A nanobody against a putative Taylorella isomerase

A glutamate sits in a loop just past the end of a strand on the target, a putative 5-carboxymethyl-2-hydroxymuconate delta-isomerase from Taylorella. Its negative charge lies amid the strands and loops that our nanobody covers. All structures here are computed, and every change in binding reflects a model's assessment of the predicted interface, not a measurement.

The target sequence: MSECKTVFPVSKPVTIAIHGKEERFPVGRIFCIGRNYQEHAAEMNYEPVDKSQTDPIFFIKSACHVAHSHSQEILRVPYPLGTSNLHHEVELVLAFGKDLDAGESAGAGSGLTKERILDAIYGYAVGLDMTRRDLQSVAKKNGFPWDGAKDFADSVILGELTEKTALANPWMDNVGIKLTVNDEVRQDGVTSDLIWTIDECIAYLAKFYDFKAGDLVMTGTPSGVGPVVRGDKLHGSVEGLQDLRVEYF

The starting nanobody: EVQLQASGGGFVQPGGSLRLSCAASGSTLFIFSMGWFRQAPGKEREFVSAIRLGKGPASYYADSVKGRFTISRDNSKNTVYLQMNSLRAEDTATYYCAPWPGLKNGNNYAYWGQGTQVTVSS

Co-folded model of the target and the binder:
């Protein structure tokens, strides 16, 4: 055994349910793509994204900040510290079930094909990229890191995973995505509007990271982001996936 | 709650045409796509066609019906249509409309209704 003694107990791994299975998915790193829908970029007062001139924006959320809900349950989440302007962002989340390595053998990009990328994807979930928008506005204005705005307790809320093999569209590249707050539609989009497609996002991130089984990628949010207050009930859905229900208190 | 009503079935000769209708009443808030399914006696229910109701129009067809069947919608009437041309004996089945969940192996929405019978016989 290669385990070392530790001065306090190692925390239990973060896991999420897999629809229709007893096994759970262990969550690794959580990569998040920003500004991946033109209408969302516009509502946030960004210039239109020109793929020929820019690369995707990305950031990371910690696995210990995951909140997880079964599809049939309402997850109660406390309103986070340090904000008066918490925003929702519904996103399609992919999960790697295999390591995906672009190393030296893929240096010209030849080893990281769409086929290899798809093969490495285990499945998908509905996710919420919860954002302390007041902190983000300050960080954007001053060129500061986004960690305070994006990476906090319960800031990544995940539904059940659906295995890729169960889906009629295993790329999920043309599916509906929707979020309601108190039964009023706030976000209503389609993943065919992604500026960088899933394979493009993964190819870009692979320039900087070797993916491991357990790693997640949140692919961006459509327009209609907005505030959440205590008492709000959120309902997120993506075509083919299990719904995600959250109540803030 | 959504109520779905399929209609337009009937008896037709091979090579003929029928148009099926699926009218929805009630809320479709969390229904992304509507699908047509069919079941012949002694066979499992199979996917026929689906259409996206909201943003990003998309239509899907089983291989056995591609080029012969056309799915469409009329948002003003909350109705989905299946135009079936060049009908063959093997198209004989009860046809059902239901929300399509985007899954290969079925519809997790349990609302199937009575369906509408299509009979293709010479």
């Amino acid at each position: 055994m290669s385990e070392c003694k530790t001065v306090f107990p190692v925390s239990k791994p973060v896991t999420i349910a897999i629809h229709g299975k007893e096994e759970r998915f262990p969550v690794g790193r959580i990569f998040c793509i920003g500004r991946n829908y033109q209408e969302h970029a516009a509502e946030m007062n960004y210039e239109p994204v020109d793929k020929s001139q820019t690369d995707p924006i990305f950031f990371i959320k910690s696995a210990c900040h995951v909140a997880h809900s079964h599809s049939q349950e309402i997850l109660r989440v406390p309103y986070p510290l340090g904000t008066s302007n918490l925003h929702h962002e519904v996103e399609l989340v992919l999960a790697f079930g295999k390591d995906l390595d672009a190393g030296e053998s893929a240096g010209a990009g030849s080893g990281l094909t769409k086929e290899r990328i798809l093969d490495a994807i285990y499945g998908y979930a509905v996710g919420l990229d919860m954002t302390r928008r007041d902190l983000q506005s300050v960080a954007k204005k001053n060129g500061f890191p986004w960690d305070g705005a994006k990476d906090f307790a319960d800031s990544v809320i995940l539904g059940e995973l659906t295995e890729k093999t169960a889906l009629a569209n295993p790329w999920m590249d043309n599916v509906g995505i929707k979020l309601t707050v108190n039964d009023e539609v706030r976000q209503d989009g389609v993943t065919s509007d992604l500026i960088w497609t899933i394979d493009e996002c993964i190819a870009y991130l692979a320039k900087f990271y070797d993916f491991k089984a357990g790693d997640l990628v949140m692919t961006g949010t459509p327009s209609g982001v907005g505030p959440v207050v205590r008492g709000d009930k959120l309902h997120g859905s993506v075509e083919g996936l299990q719904d995600l229900r959250v109540e803030y208190f | 709650e959504v109520q779905l009503q399929a209609s337009g079935g009937g008896f037709v000769q091979p090579g003929g045409s029928l148009r099926l209708s699926c009218a929805a009443s009630g809320s479709t808030l969390f229904i992304f796509s509507m699908g047509w399914f069919r079941q012949a006696p002694g066979k499992e229910r199979e996917f026929v066609s689906a259409i996206r109701l909201g943003k990003g129009p998309a239509s899907y067809y089983a291989d056995s019906v591609k080029g012969r069947f056309t799915i469409s919608r009329d948002n003003s009437k909350n109705t989905v249509y299946l135009q079936m041309n060049s009908l063959r004996a093997e198209d004989t089945a009860t046809y059902y409309c239901a929300p399509w969940p985007g899954l290969k192996n079925g519809n997790n929405y349990a609302y199937w209704g009575q369906g509408t019978q299509v009979t293709v016989s010479s």

Numbering is sequential along each chain, not by an antibody scheme. That glutamate is the target's E239, and the nanobody meets it with S33 and F32 of CDR1 and R52 of CDR2. CDR3 runs along the target's T165 to A168 and G240. All mutations are in the nanobody, and each design is built on, and compared with, the best design so far.

What happens with F32Y in CDR1 and K104S in CDR3? Affinity is expected to fall sharply. F32 lies against the target's G176, I177, K178, S237, V238 and E239, while K104 hydrogen-bonds to the backbone of T165 and A166 and rests on L167. The variant cannot be placed reliably, so we can only infer that an extra hydroxyl crowds the ring's site, or that serine gives up useful reach. Both are dropped.

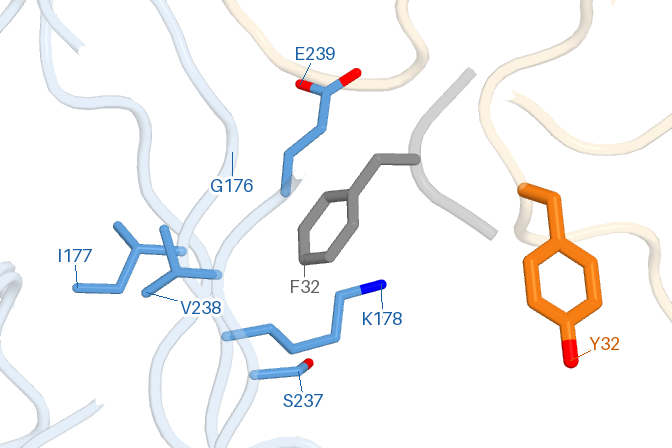
F32Y overlaid on the earlier pose near target G176 to K178 and S237 to E239, with the old side chain gray, the new one orange and target residues blue. Here and below, any dashes link polar atoms that lie close in one sampled model; the text goes by what most predictions agree on, which may be fewer bonds.

How about L29S and F30Y, neighbors in CDR1? The pair is expected to enhance affinity. S29 loses leucine's contact with the target's T180 but keeps the backbone hydrogen bond to K178. Y30 gives up phenylalanine's packing on K178, T180 and S237, stays against H235 and gains a hydrogen bond to D183. A hydroxyl plausibly suits this polar patch, though neither mutation is isolated. Both are carried forward.

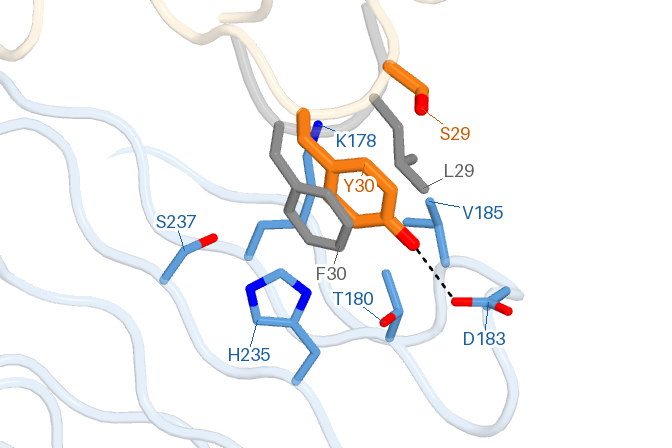
L29S and F30Y with target K178, T180, D183, V185, H235 and S237.

Now, what do S33D in CDR1 and P101S in CDR3 do? They are expected to reduce affinity greatly. S33 hydrogen-bonds to the target's E239, whereas aspartate puts a negative charge beside it, and the nanobody's R52 also loses a hydrogen bond to N174. S101 preserves proline's backbone bond to G240, so repulsion is the likelier explanation. We keep neither.

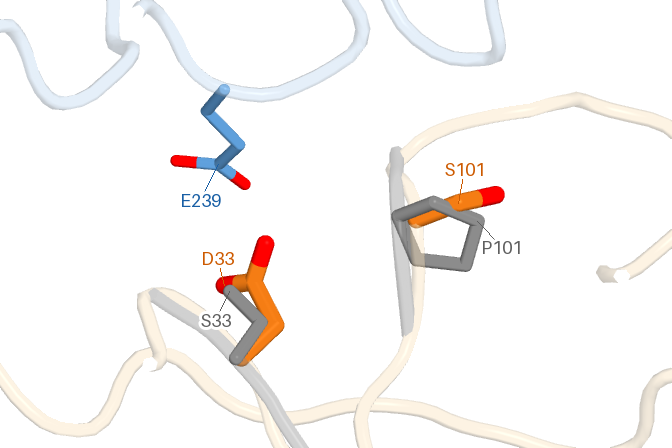
S33D and P101S with target E239.

Suppose we combine Y30S with L103G and N105S in CDR3? A large loss of affinity is expected, and no dependable pose emerges. Serine lacks the ring and reach with which Y30 meets the target's H235 and D183. Glycine removes the L103 side chain, currently against A166, and may loosen the loop. N105 has no lasting contact to lose. The best design so far stands.

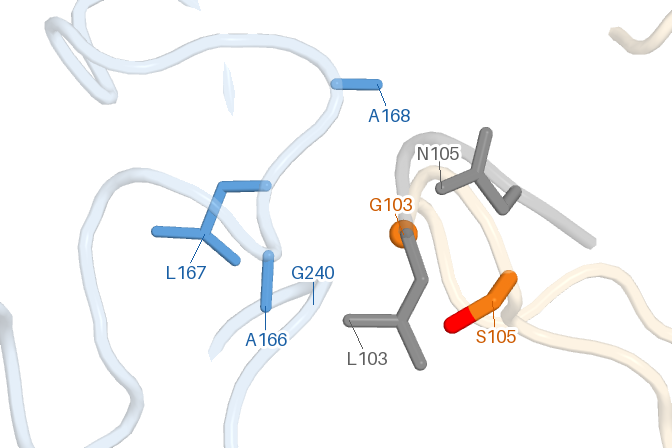
L103G and N105S near target A166, L167, A168 and G240.

What of Y30K, R52A and G102Q, one in each CDR? These are expected to reduce affinity severely, leaving the binding position uncertain. R52 forms a salt bridge with the target's E239, hydrogen-bonds to N174 and lies against V175, interactions that alanine is too short to replace. Lysine removes the ring at 30, and glutamine adds bulk where G102 bonds backbone to backbone with A168. Any could be responsible, and all are discarded.

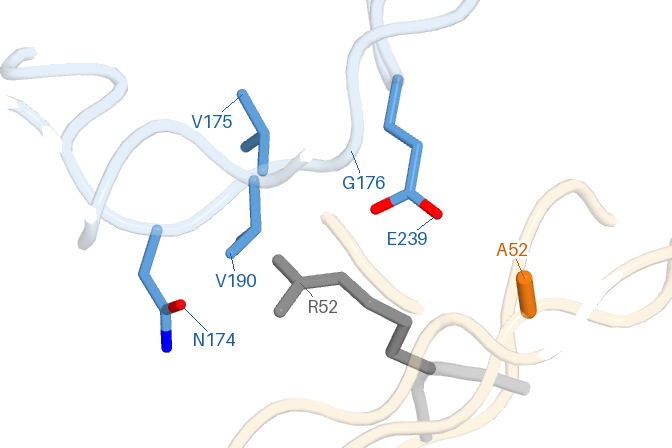
R52A with target N174, V175, G176, V190 and E239.

Where does S29K take us, alongside P57E in CDR2? The expected result is enhanced affinity. K29 keeps the backbone bond to the target's K178, and now also reaches the backbone of D183 and lies along V185. Position 57 goes from grazing N174 to bonding with it through the backbone, perhaps because glutamate has the amide hydrogen that proline lacks. The nanobody's Y30 also gains a hydrogen bond to T180. The pair shares the credit and stays.

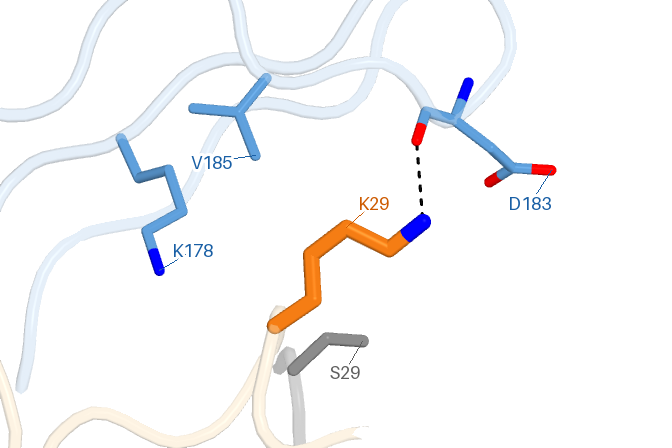
S29K with target K178, D183 and V185.

What follows from P101T and N105D, both in CDR3? Expected affinity is essentially unchanged. Threonine keeps the bond to the target's G240, which needs only backbone atoms, and neither residue at 105 holds a steady contact. Y30 loses its bond to T180 without an evident net cost. The pair is not adopted.

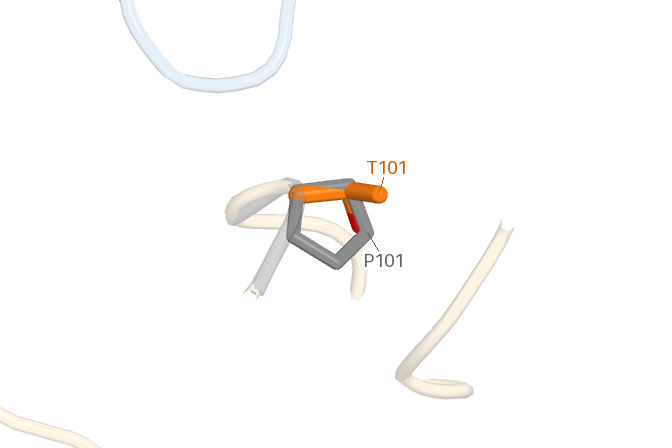
P101T, with no target residue near enough to draw.

And if P101T comes with M34L in CDR1? Affinity is expected to stay about level. Neither methionine nor leucine at 34 engages the target consistently, and the backbone bond from 101 to G240 persists. Threonine seems tolerated there, but we stay with the best design so far.

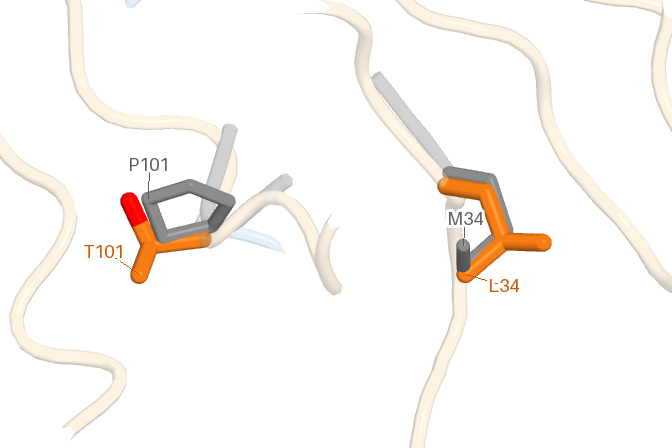
M34L and P101T, with no target residue in close range.

Consider K29G with Y30W: how does CDR1 respond? This design is expected to reduce affinity. Glycine retains the backbone bond to the target's K178 but loses lysine's contacts with D183 and V185. Tryptophan makes no steady contact where tyrosine bonded to T180 and D183 and leaned on H235. Being aromatic is apparently not enough at 30, although the loss may be shared. K29 and Y30 remain.

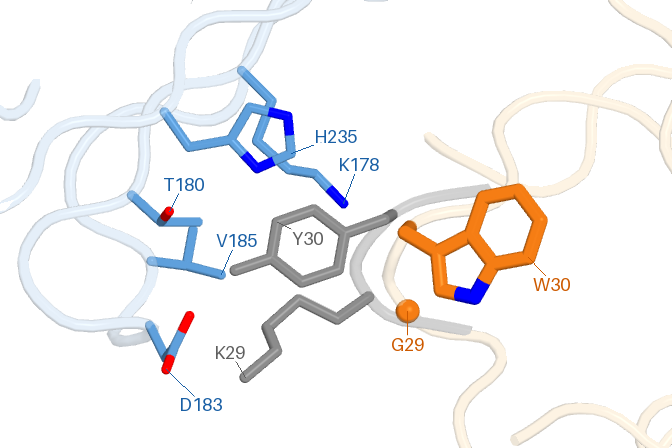
K29G and Y30W with target K178, T180, D183, V185 and H235.

What should we expect from Y30S, E57P and K104P? Predicted affinity drops steeply, and the model settles on no trustworthy complex. Serine again removes the tyrosine ring. E57 and K104 bond through their backbones to the target's N174 and A166 respectively, and proline could disturb both by removing the amide hydrogen and constraining the loop. We cannot apportion the loss, and none is kept.

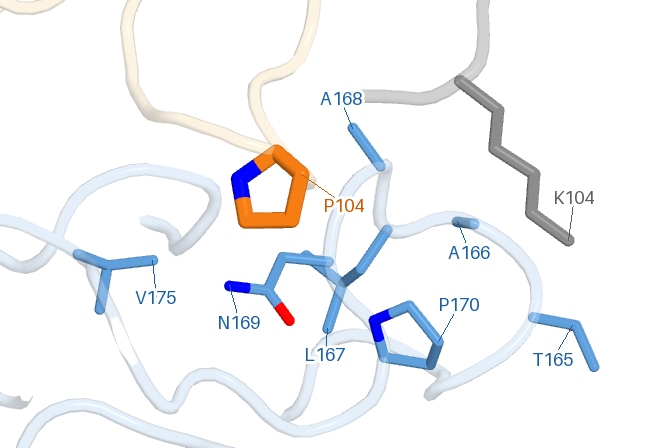
K104P overlaid on the earlier pose beside target T165 to P170 and V175.

How do F32L and R52D fare together? They are expected to reduce affinity drastically, with no reliable pose to inspect. Leucine is hydrophobic but lacks the flat face that F32 spreads across the target's strands. Aspartate reverses the charge that pairs with E239, so attraction may become repulsion. Both are set aside.

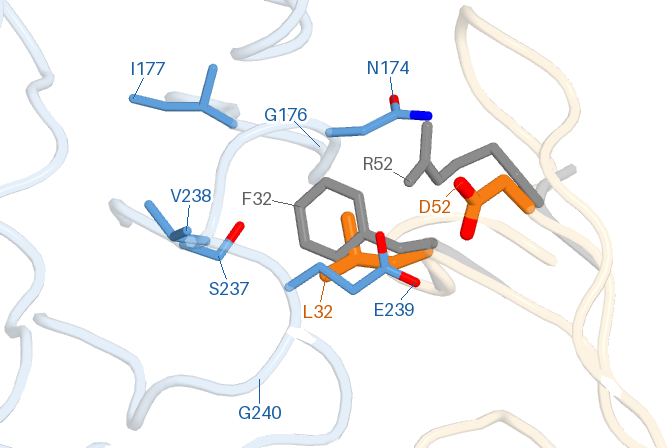
F32L and R52D overlaid on the earlier pose near target N174, G176, I177 and S237 to G240.

What about R52K with A58V, both in CDR2? Here too a large reduction in affinity is expected, and the placement is uncertain. Lysine keeps the positive charge but lacks arginine's broad guanidinium group, which may be what lets R52 engage both E239 and the N174 backbone on the target. A58 only brushes N174, yet valine could crowd it. Since R52 is never changed alone, its importance remains an inference. Neither mutation stays.

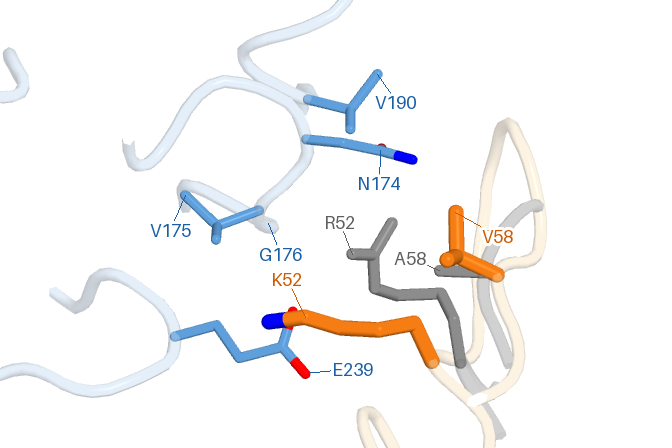
R52K and A58V with target N174, V175, G176, V190 and E239.

What comes of L53I in CDR2 with P101T and Y109A in CDR3? Together they are expected to enhance affinity. Positions 53 and 109 have no steady target contact before or after, and T101 keeps the same backbone bond to G240, so the contacts do not explain the gain. Earlier designs with P101T were neutral, which hints at an indirect effect of the other mutations, perhaps on loop shape. All three are carried forward.

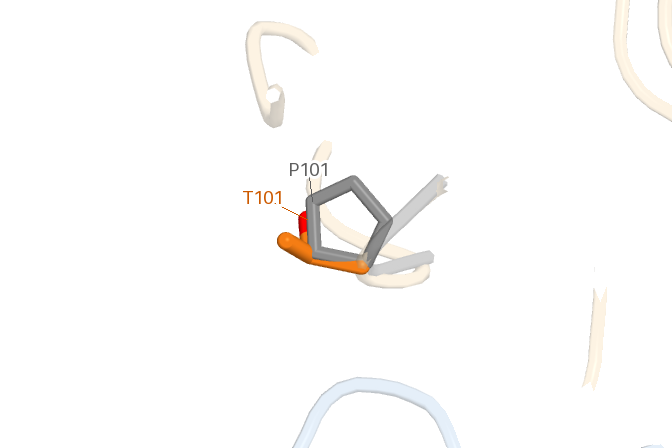
P101T, with no target residue close enough to show.

What does CDR2 make of K55R and E57P? Affinity is expected to decline. R55 keeps lysine's contacts with the target's D188 backbone and G189, adding salt bridges to E39 and D193 and packing on V190. P57, however, loses the backbone bond to N174. That loss may outweigh the new salt bridges, which often contribute little when exposed to water. We retain K55 and E57.

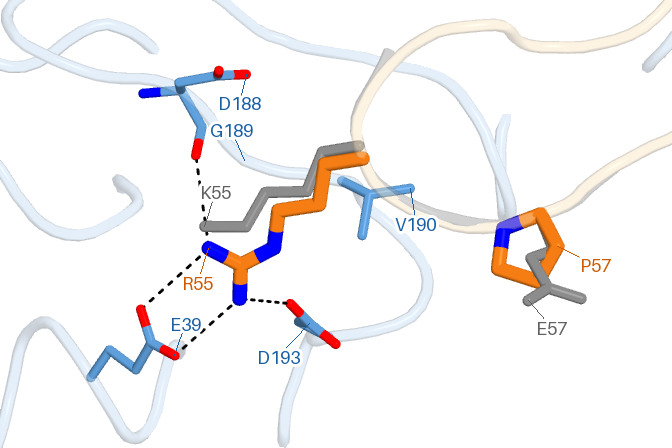
K55R and E57P with target E39, D188, G189, V190 and D193.

What is the effect of Y30I with L103F? The pair is expected to reduce affinity substantially. Isoleucine merely grazes the target's K178, giving up tyrosine's contacts with T180, D183 and H235. F103 lies against H19 and T162 instead of A166. Elsewhere, K55 loses its bond to D188 and K104 its contact with L167, suggesting that the nanobody shifts. Both are rejected.

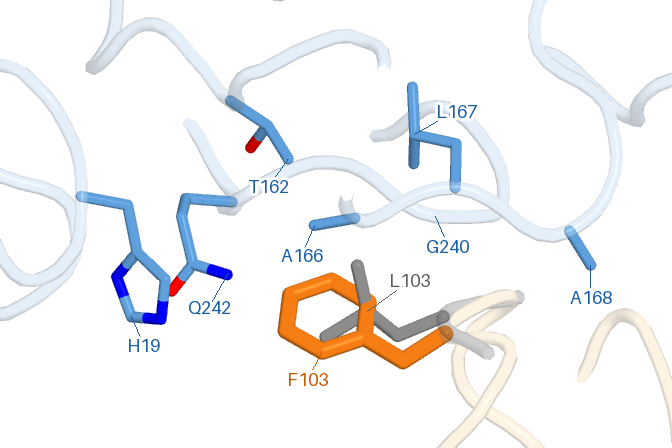
L103F with target H19, T162, A166 to A168, G240 and Q242.

The best design overall is therefore the one that adds L53I, P101T and Y109A, carrying L29K, F30Y and P57E from before. Its interface is confidently modelled, and its predicted affinity is far higher than the starting nanobody's.

Its sequence: EVQLQASGGGFVQPGGSLRLSCAASGSTKYIFSMGWFRQAPGKEREFVSAIRIGKGEASYYADSVKGRFTISRDNSKNTVYLQMNSLRAEDTATYYCAPWTGLKNGNNAAYWGQGTQVTVSS

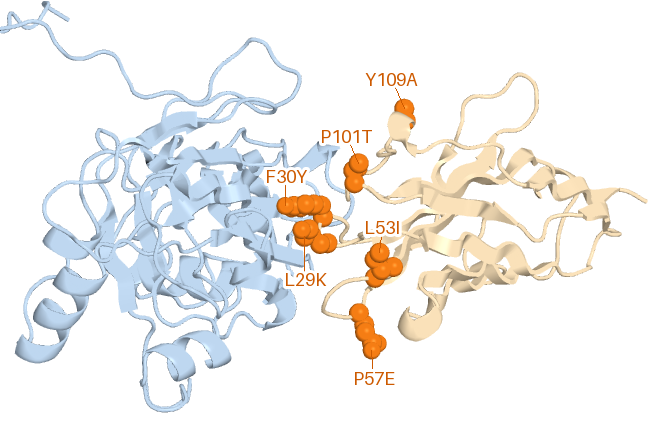
The final complex, with the target pale blue, the nanobody pale orange and side chains that differ from the start as orange spheres.

So what does this target want? Bearing in mind that the mutations come in groups, the predictions favor a small hydrogen-bonding serine at binder position 33 and an arginine at 52 around the target's E239, with phenylalanine at 32 across the neighboring strands. They favor tyrosine at 30 to meet T180, D183 and H235, and a long lysine at 29 to reach D183 and V185.

They also favor preserving the backbone bonds made by binder residues 57, 101, 102 and 104, with leucine at 103 against the target's A166 and lysine at 104 along L167. Position 101 accepts proline or threonine. The predictions argue against negative charge beside E239, proline at 57 or 104, and replacing Y30, F32 or R52, even with something similar.